# Editing a minibinder against an MmcQ/YjbR family protein

The target, a DNA-binding protein of the MmcQ/YjbR family from Actinomycetes: MTPEEVRDHALGKPGAHPDEPWEGDHVAKVVEKIFVFGLGGDSVGVKCGANRAEADEWLHQYPDDATVMAYTGRNGWNTLRIGGAIPDGEILEAIDTSYDLIVSKLPKSKRPS

The starting design, a 67-residue minibinder: RIDTRDFASKQDFVDYAAAHGMQPGPLDVIRGMSEDEFRNYEFDPDDLTSTSNLALAMAFEVVERNQ

A model of the two together, with the target as the first chain:
């Protein structure tokens, strides 16, 4: 999958929209919350678990392509390389998991249907 | 935990973070805040998903490591 196809998947989630919080960094948001960092790049930052311990399974399975995301990693965020050892379907599932985790913390009145 | 109100000014906070290697992109988000926005910001250290909150979390990590 290309970075563009991965971006299109993320932006296809209900209520998802792009933003550029600072030059060169593109994110996908639902409501006001980021669920994907590095949108359109060769790697994506996604929440891979409710906590660091859950997200660490990715590092064990894909040690060359999954890393702890800088600054956000303690809250279960990883950087996942596109086009490496991680199957494309698992990249897309990681985005879906990140989206679902972020939406689950929104007030019920704000959640996309 | 460090609070935005623990600094005499936004510029003092920004200067300290910049001197200790904070990335310019997130730092520019903080630079773009007014002094009132900075001082009145309701920072949540456990919510690292909003843009302003993330930029502040990154800056606070730099500041805390170097104090």
């Amino acid at each position: 999958m290309t970075p563009e196809e991965v971006r299109d998947h993320a932006l296809g989630k209900p209520g998802a929209h792009p933003d550029e919080p600072w030059e060169g960094d593109h994110v996908a948001k639902v409501v006001e919350k980021i669920f994907v960092f590095g949108l359109g790049g060769d790697s994506v930052g996604v929440k891979c678990g409710a906590n660091r311990a859950e997200a660490d399974e990715w590092l064990h399975q894909y040690p060359d392509d999954a890393t702890v995301m800088a600054y956000t990693g303690r809250n279960g965020w990883n950087t996942l390389r596109i086009g490496g050892a991680i199957p494309d379907g698992e990249i897309l599932e990681a985005i879906d998991t990140s989206y679902d985790l972020i939406v689950s913390k929104l007030p019920k009145s704000k959640r996309p249907s | 935990r460090i609070d935005t109100r623990d600094f005499a000014s936004k510029q003092d906070f920004v200067d300290y973070a910049a001197a200790h290697g904070m990335q310019p992109g997130p730092l520019d988000v903080i630079r773009g805040m007014s002094e009132d926005e900075f001082r009145n910001y309701e920072f949540d250290p456990d919510d690292l998903t909003s843009t302003s909150n993330l930029a502040l979390a990154m800056a606070f990590e730099v500041v805390e490591r170097n104090q």

The site on the target combines aromatic side chains (Trp22, Phe37, Tyr71, Trp77) with positively charged ones (Lys29, Lys33, Arg74, Lys105). The starting binder meets it with helix 2, helix 4 and the loop leading into helix 4. Pro26 and Val29 of helix 2 rest against the target's Trp22, while binder residues 47 to 61 supply the other main contacts.

Every structure and binding change here is a computational prediction, not an experimental observation. Each trial edits the best design so far, called the parent.

## Trial 1: T49S

T49S leaves predicted binding about the same. In the parent, the binder's loop residue Thr49 nestles against the target's Lys33, Ile34 and Trp77 and forms a backbone-to-backbone hydrogen bond with Ile34. Serine, one methyl group smaller, touches the target's Glu32 instead, and the binder's Thr51 loses contact with the target's Pro21. The contacts don't explain why these losses cost so little. The parent is unchanged.

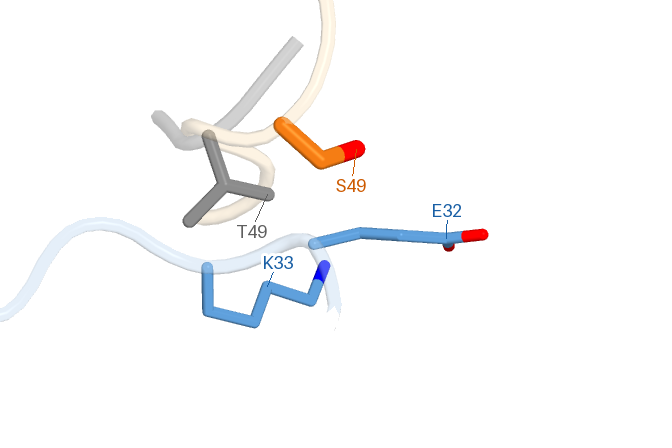
T49S near the target's Glu32 and Lys33, with the old binder laid onto the new pose, the old side chain in gray, the new one in orange and target residues in blue. Here and below, any dashes link polar atoms that lie close in one sampled model; the text follows the consensus of the predictions, so the two can differ.

## Trial 2: L48V and A55G

Together, L48V and A55G underperform in silico. The binder's Leu48, in the loop, lies against the target's Thr72, and its Ala55, in helix 4, grazes the target's Trp22. The edited binder cannot be placed reliably on the target. Valine has less reach than leucine and glycine tends to loosen helices, so either edit could be responsible. Neither is kept.

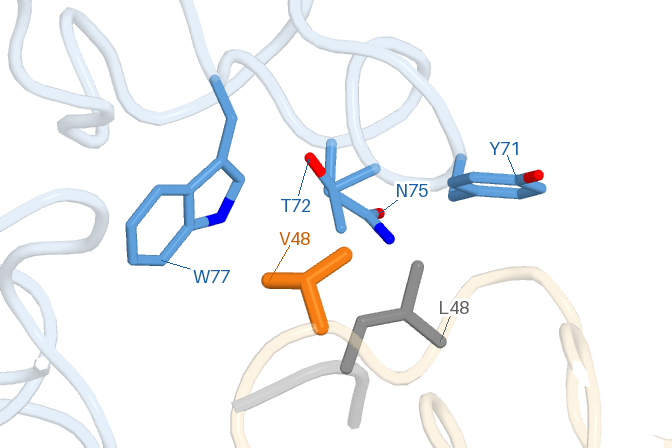
L48V, shown with the target's Tyr71, Thr72, Asn75 and Trp77.

## Trial 3: L54A

L54A is predicted to weaken binding. Leu54 extends from the binder's helix 4 to the target's Trp22 and Phe37, whose rings make good partners for a greasy side chain. With alanine there, no dependable binding arrangement emerges. A lone methyl group probably leaves too much of that space empty, and the leucine stays.

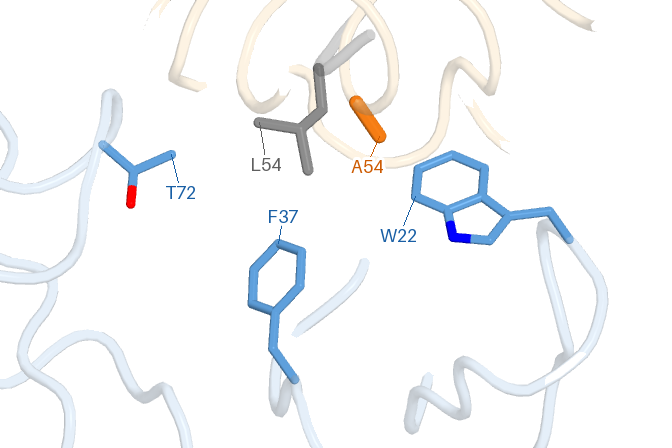
L54A beside the target's Trp22, Phe37 and Thr72.

## Trial 4: L54T

With L54T, the design comes out behind in the prediction. Its position on the target is again uncertain. Threonine is larger than alanine, but it is still shorter than leucine, carries a polar hydroxyl and is less comfortable in a helix. Both results suggest that the target's Trp22 and Phe37 need a full-sized hydrophobic partner. The edit is dropped.

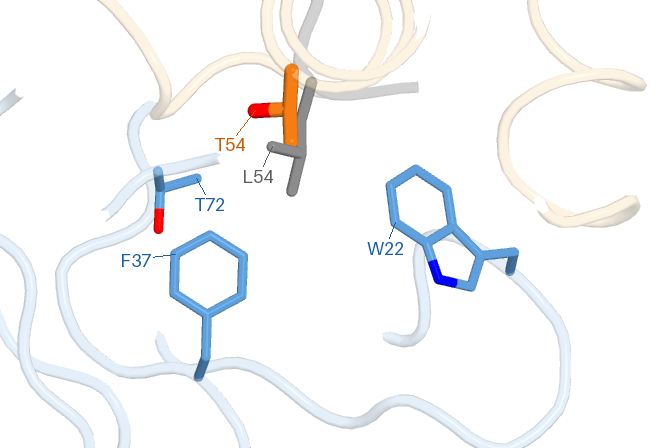
L54T and the target's Trp22, Phe37 and Thr72.

## Trial 5: L48A and T49E

The pair L48A and T49E makes no real difference in silico. The binder's Ala48 still touches the target's Thr72, as leucine did. Its Glu49 keeps threonine's contacts with Lys33 and Trp77 and the backbone hydrogen bond to Ile34. The longer, acidic side chain also reaches the target's Ile102 and forms a salt bridge with Lys105, while the binder's Asp46 gains a backbone hydrogen bond to the target's Asn75.

These additions bring no net gain, perhaps because shrinking Leu48 offsets them. The starting design remains the parent.

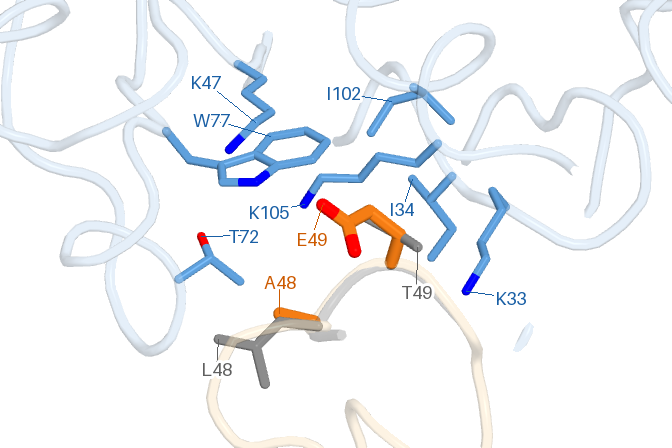
T49E and L48A among target residues including Lys33, Ile34, Thr72, Trp77, Ile102 and Lys105.

## Trial 6: Q11E

Q11E is expected neither to help nor to hurt. Position 11 lies in the binder's helix 1, and neither glutamine nor glutamate makes lasting contact with the target. The added negative charge is presumably too far from the site's lysines to matter. The edit is not carried forward.

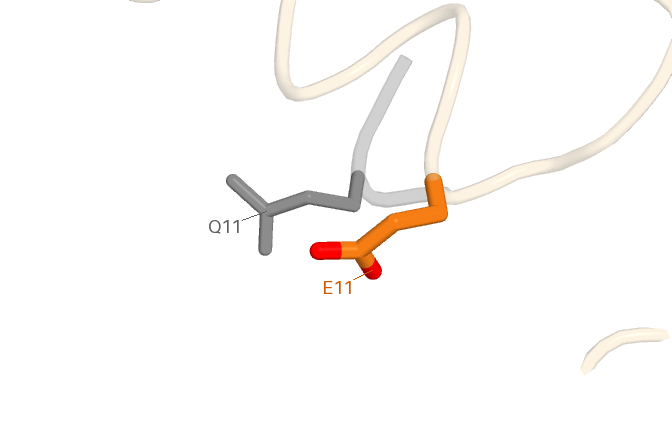
Q11E, with no target residue close enough to be drawn.

## Trial 7: P45N and T51D

Combining P45N with T51D gives a design that outperforms the parent in silico. In helix 4, the binder's Thr51 touched the target's Pro21 and Trp22 and hydrogen-bonded to Lys29. Asp51 keeps the Pro21 contact and turns the hydrogen bond into a salt bridge, though it also sits near the target's like-charged Asp19.

In the loop, the binder's Pro45 only brushed the target's Arg74, whereas Asn45 makes a backbone hydrogen bond with Asn75. Elsewhere, the binder's Phe43 gains a backbone hydrogen bond to Arg74, its Asp46 pairs with Lys105, and its Ala55 settles against Trp22. Charge pairing and a loop freed from proline's rigid ring are both plausible causes, but the trial cannot separate them. Both edits enter the new parent.

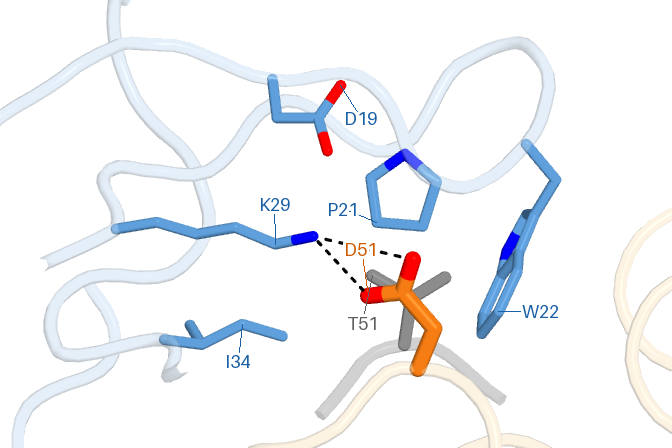
T51D with the target's Asp19, Pro21, Trp22, Lys29 and Ile34.

## Trial 8: D47Y and E61S

D47Y and E61S together are predicted to weaken binding sharply. The binder's loop residue Asp47 forms a salt bridge with the target's Lys33, and its Glu61, in helix 4, lies along the target's Tyr71. The variant finds no convincing fit. Tyrosine cannot supply aspartate's charge, and serine is probably too short to reach the Tyr71 ring. Which loss matters more is unknown, and both edits are discarded.

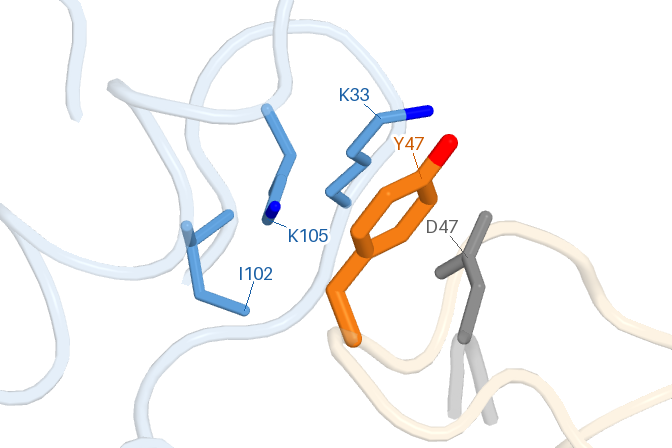
D47Y near the target's Lys33, Ile102 and Lys105.

## Trial 9: F13L

F13L comes out ahead in the prediction. Neither phenylalanine nor leucine at this position in the binder's helix 1 holds a contact with the target. The interactions that the binder's Phe43, Asp46 and Ala55 gained in trial 7 even disappear, so the contacts don't account for the result. A change in the binder's own packing is one possibility. Leu13 is carried forward.

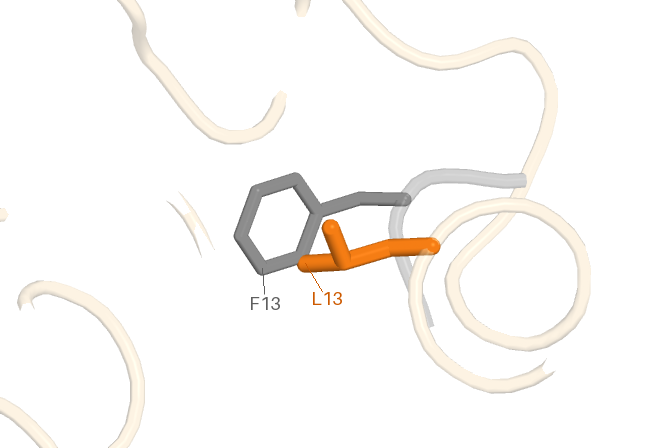
F13L, which has no target residue near enough to show.

## Trial 10: M58A

M58A is expected to hurt binding badly. Met58, a turn along helix 4 from the binder's Leu54, touches both Trp22 and Tyr71 on the target. Methionine's long, flexible, sulfur-containing side chain is well suited to lying against aromatic rings. Alanine is unlikely to span that distance, and the modelled complex becomes unreliable. The parent keeps Met58.

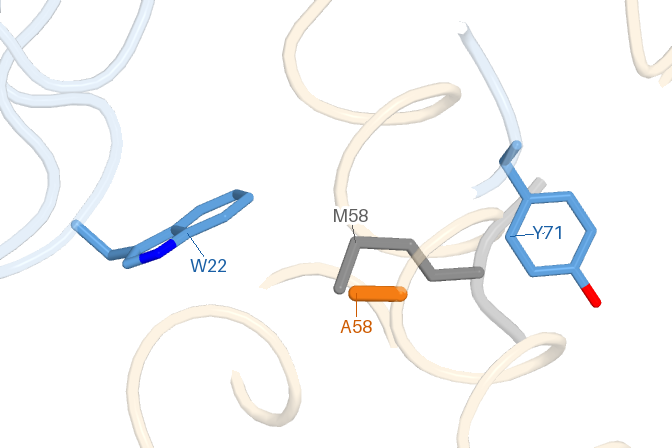
M58A with the target's Trp22 and Tyr71.

## Trial 11: L54K

L54K underperforms by a wide margin in silico. Where the binder's Leu54 fitted against the target's Trp22 and Phe37, lysine yields no trustworthy structure of the complex. It has the length that alanine and threonine lacked, but its charged tip would be costly to bury. Taken together, the substitutions suggest that this position needs both bulk and nonpolar character. The edit is set aside.

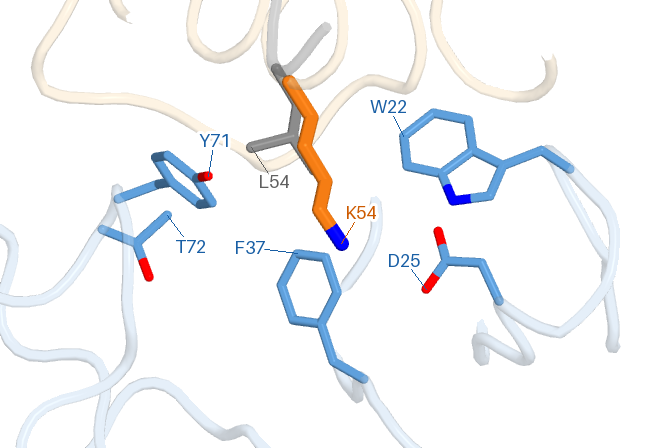
L54K among the target's Trp22, Asp25, Phe37, Tyr71 and Thr72.

## Trial 12: D51L and M58I

With D51L and M58I, the design falls far behind in the prediction. Its placement on the target is unresolved. Leucine at binder position 51 cannot make aspartate's salt bridge with the target's Lys29. Isoleucine at 58 remains hydrophobic, but it is shorter and stiffer than methionine and may fit poorly against the target's Trp22 and Tyr71. Either change could explain the drop, and neither is retained.

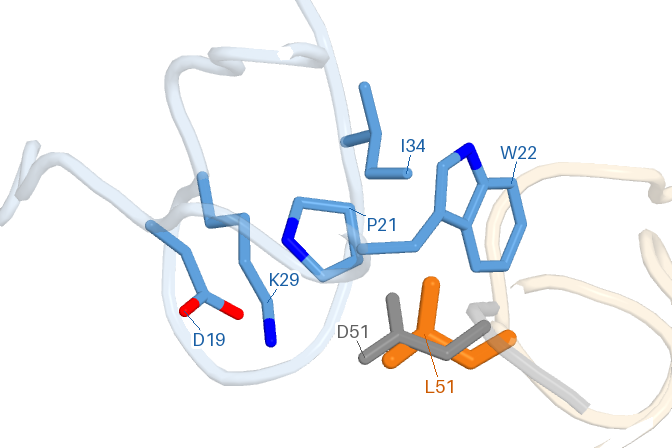
D51L, shown with the target's Asp19, Pro21, Trp22, Lys29 and Ile34.

## Trial 13: A55I

A55I is predicted to weaken binding. Ala55, in the binder's helix 4, has only a glancing contact with the target's Trp22. Isoleucine presses against the ring more fully, but the binder's Val29 loses its own contact there. The larger side chain may crowd helix 2 away, showing how a new hydrophobic contact can cost an existing one. Ala55 stays.

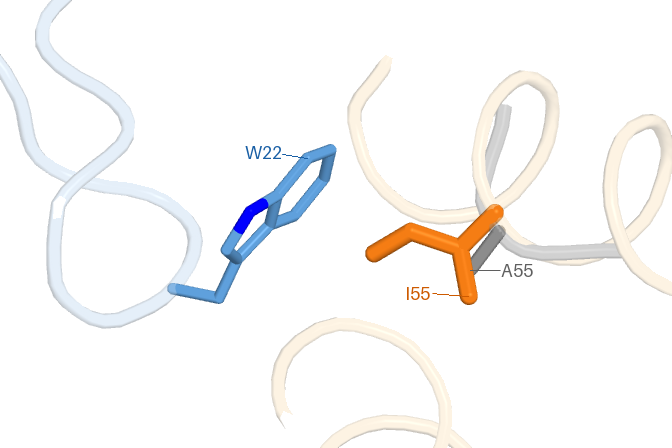
A55I next to the target's Trp22.

## Trial 14: F43Y

F43Y outperforms the parent in silico. The binder's loop residue Phe43 has no steady partner on the target, while tyrosine just reaches the target's Arg74. The added hydroxyl may suit this polar edge of the site, although so light a touch is only a partial explanation. Tyr43 joins the parent.

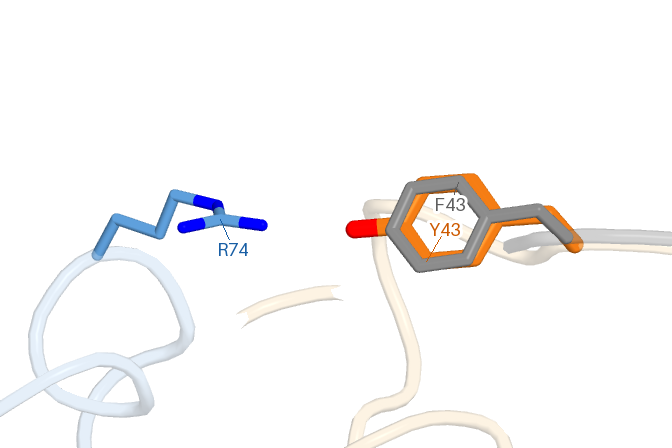
F43Y and the target's Arg74.

## Trial 15: N45Q

N45Q is expected to hurt binding. In the current parent, the binder's Asn45 hydrogen-bonds to the target's Arg74. Glutamine carries the same amide on a longer side chain, and it gives up that bond for a backbone hydrogen bond with the target's Asn75. Losing the hold on Arg74 may be the cost. The parent is unchanged.

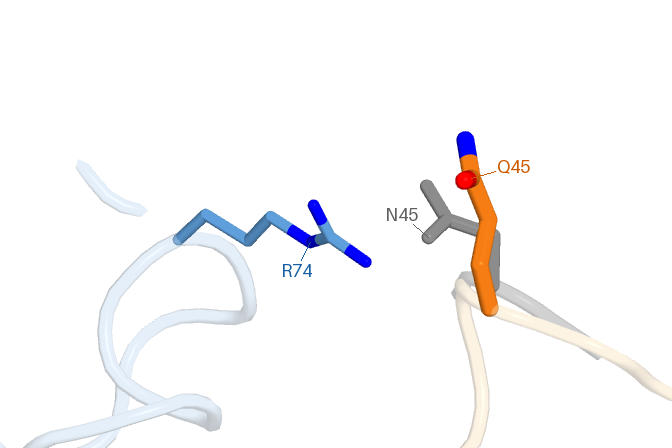
N45Q beside the target's Arg74.

## Trial 16: N45Y and S50R

Made together, N45Y and S50R are predicted to strengthen binding greatly. Where the binder's Asn45 offered a hydrogen bond to the target's Arg74, Tyr45 both makes a backbone hydrogen bond and lies against that residue. Aromatic rings are often good partners for arginine.

Farther along the loop, the binder's Ser50 scarcely reached the target's Glu32. Arg50 rests against it, bringing an opposite charge close, though it also approaches the target's positive Lys33. Both positions gain contact, so neither edit can take sole credit. Both are kept.

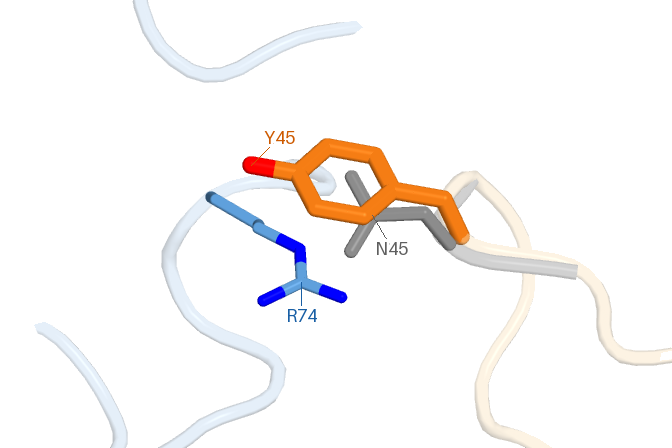
N45Y with the target's Arg74.

## The resulting design

The best design overall comes from trial 16: RIDTRDFASKQDLVDYAAAHGMQPGPLDVIRGMSEDEFRNYEYDYDDLTRDSNLALAMAFEVVERNQ

It differs from the start by F13L, F43Y, P45Y, S50R and T51D. It comes out far ahead of the starting design in the prediction, and its interface is modelled with confidence.

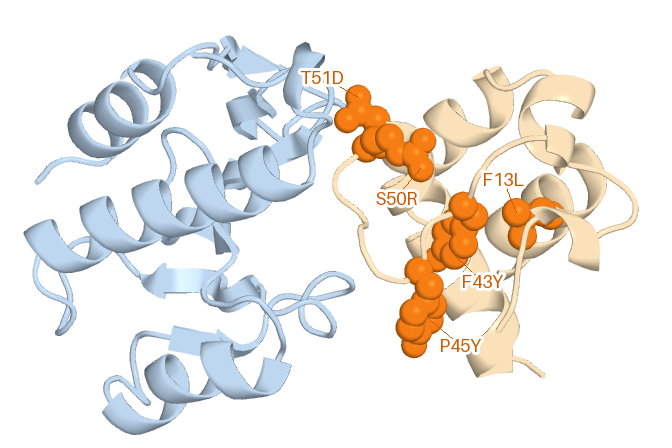
The whole final complex, with the target in pale blue, the binder in pale orange and the side chains that differ from the start as orange spheres.

## What this target wants from a binder

The predictions favor a closely fitted hydrophobic face against the target's Trp22, Phe37 and Tyr71. The binder's Leu54 and Met58 carry it, with Pro26 and Val29 also meeting Trp22 and a small alanine at 55 leaving them room. Avoid shrinking 54 or 58, putting a polar or charged side chain at 54, or adding bulk at 55.

Around that face, the predictions favor acidic binder residues at 47 and 51, paired with the target's Lys33 and Lys29, and keeping Glu61 against Tyr71. These positions were only edited in pairs, so their individual importance is less certain.

In the binder's loop, the favored design has tyrosines at 43 and 45 toward the target's Arg74 and an arginine at 50 against Glu32, with the last two tested only together. Glutamine at 45 is best avoided. Position 49 is more forgiving, accepting serine alone or glutamate alongside Ala48. Away from the interface, the predictions prefer leucine to phenylalanine at binder position 13, for reasons the contacts do not reveal.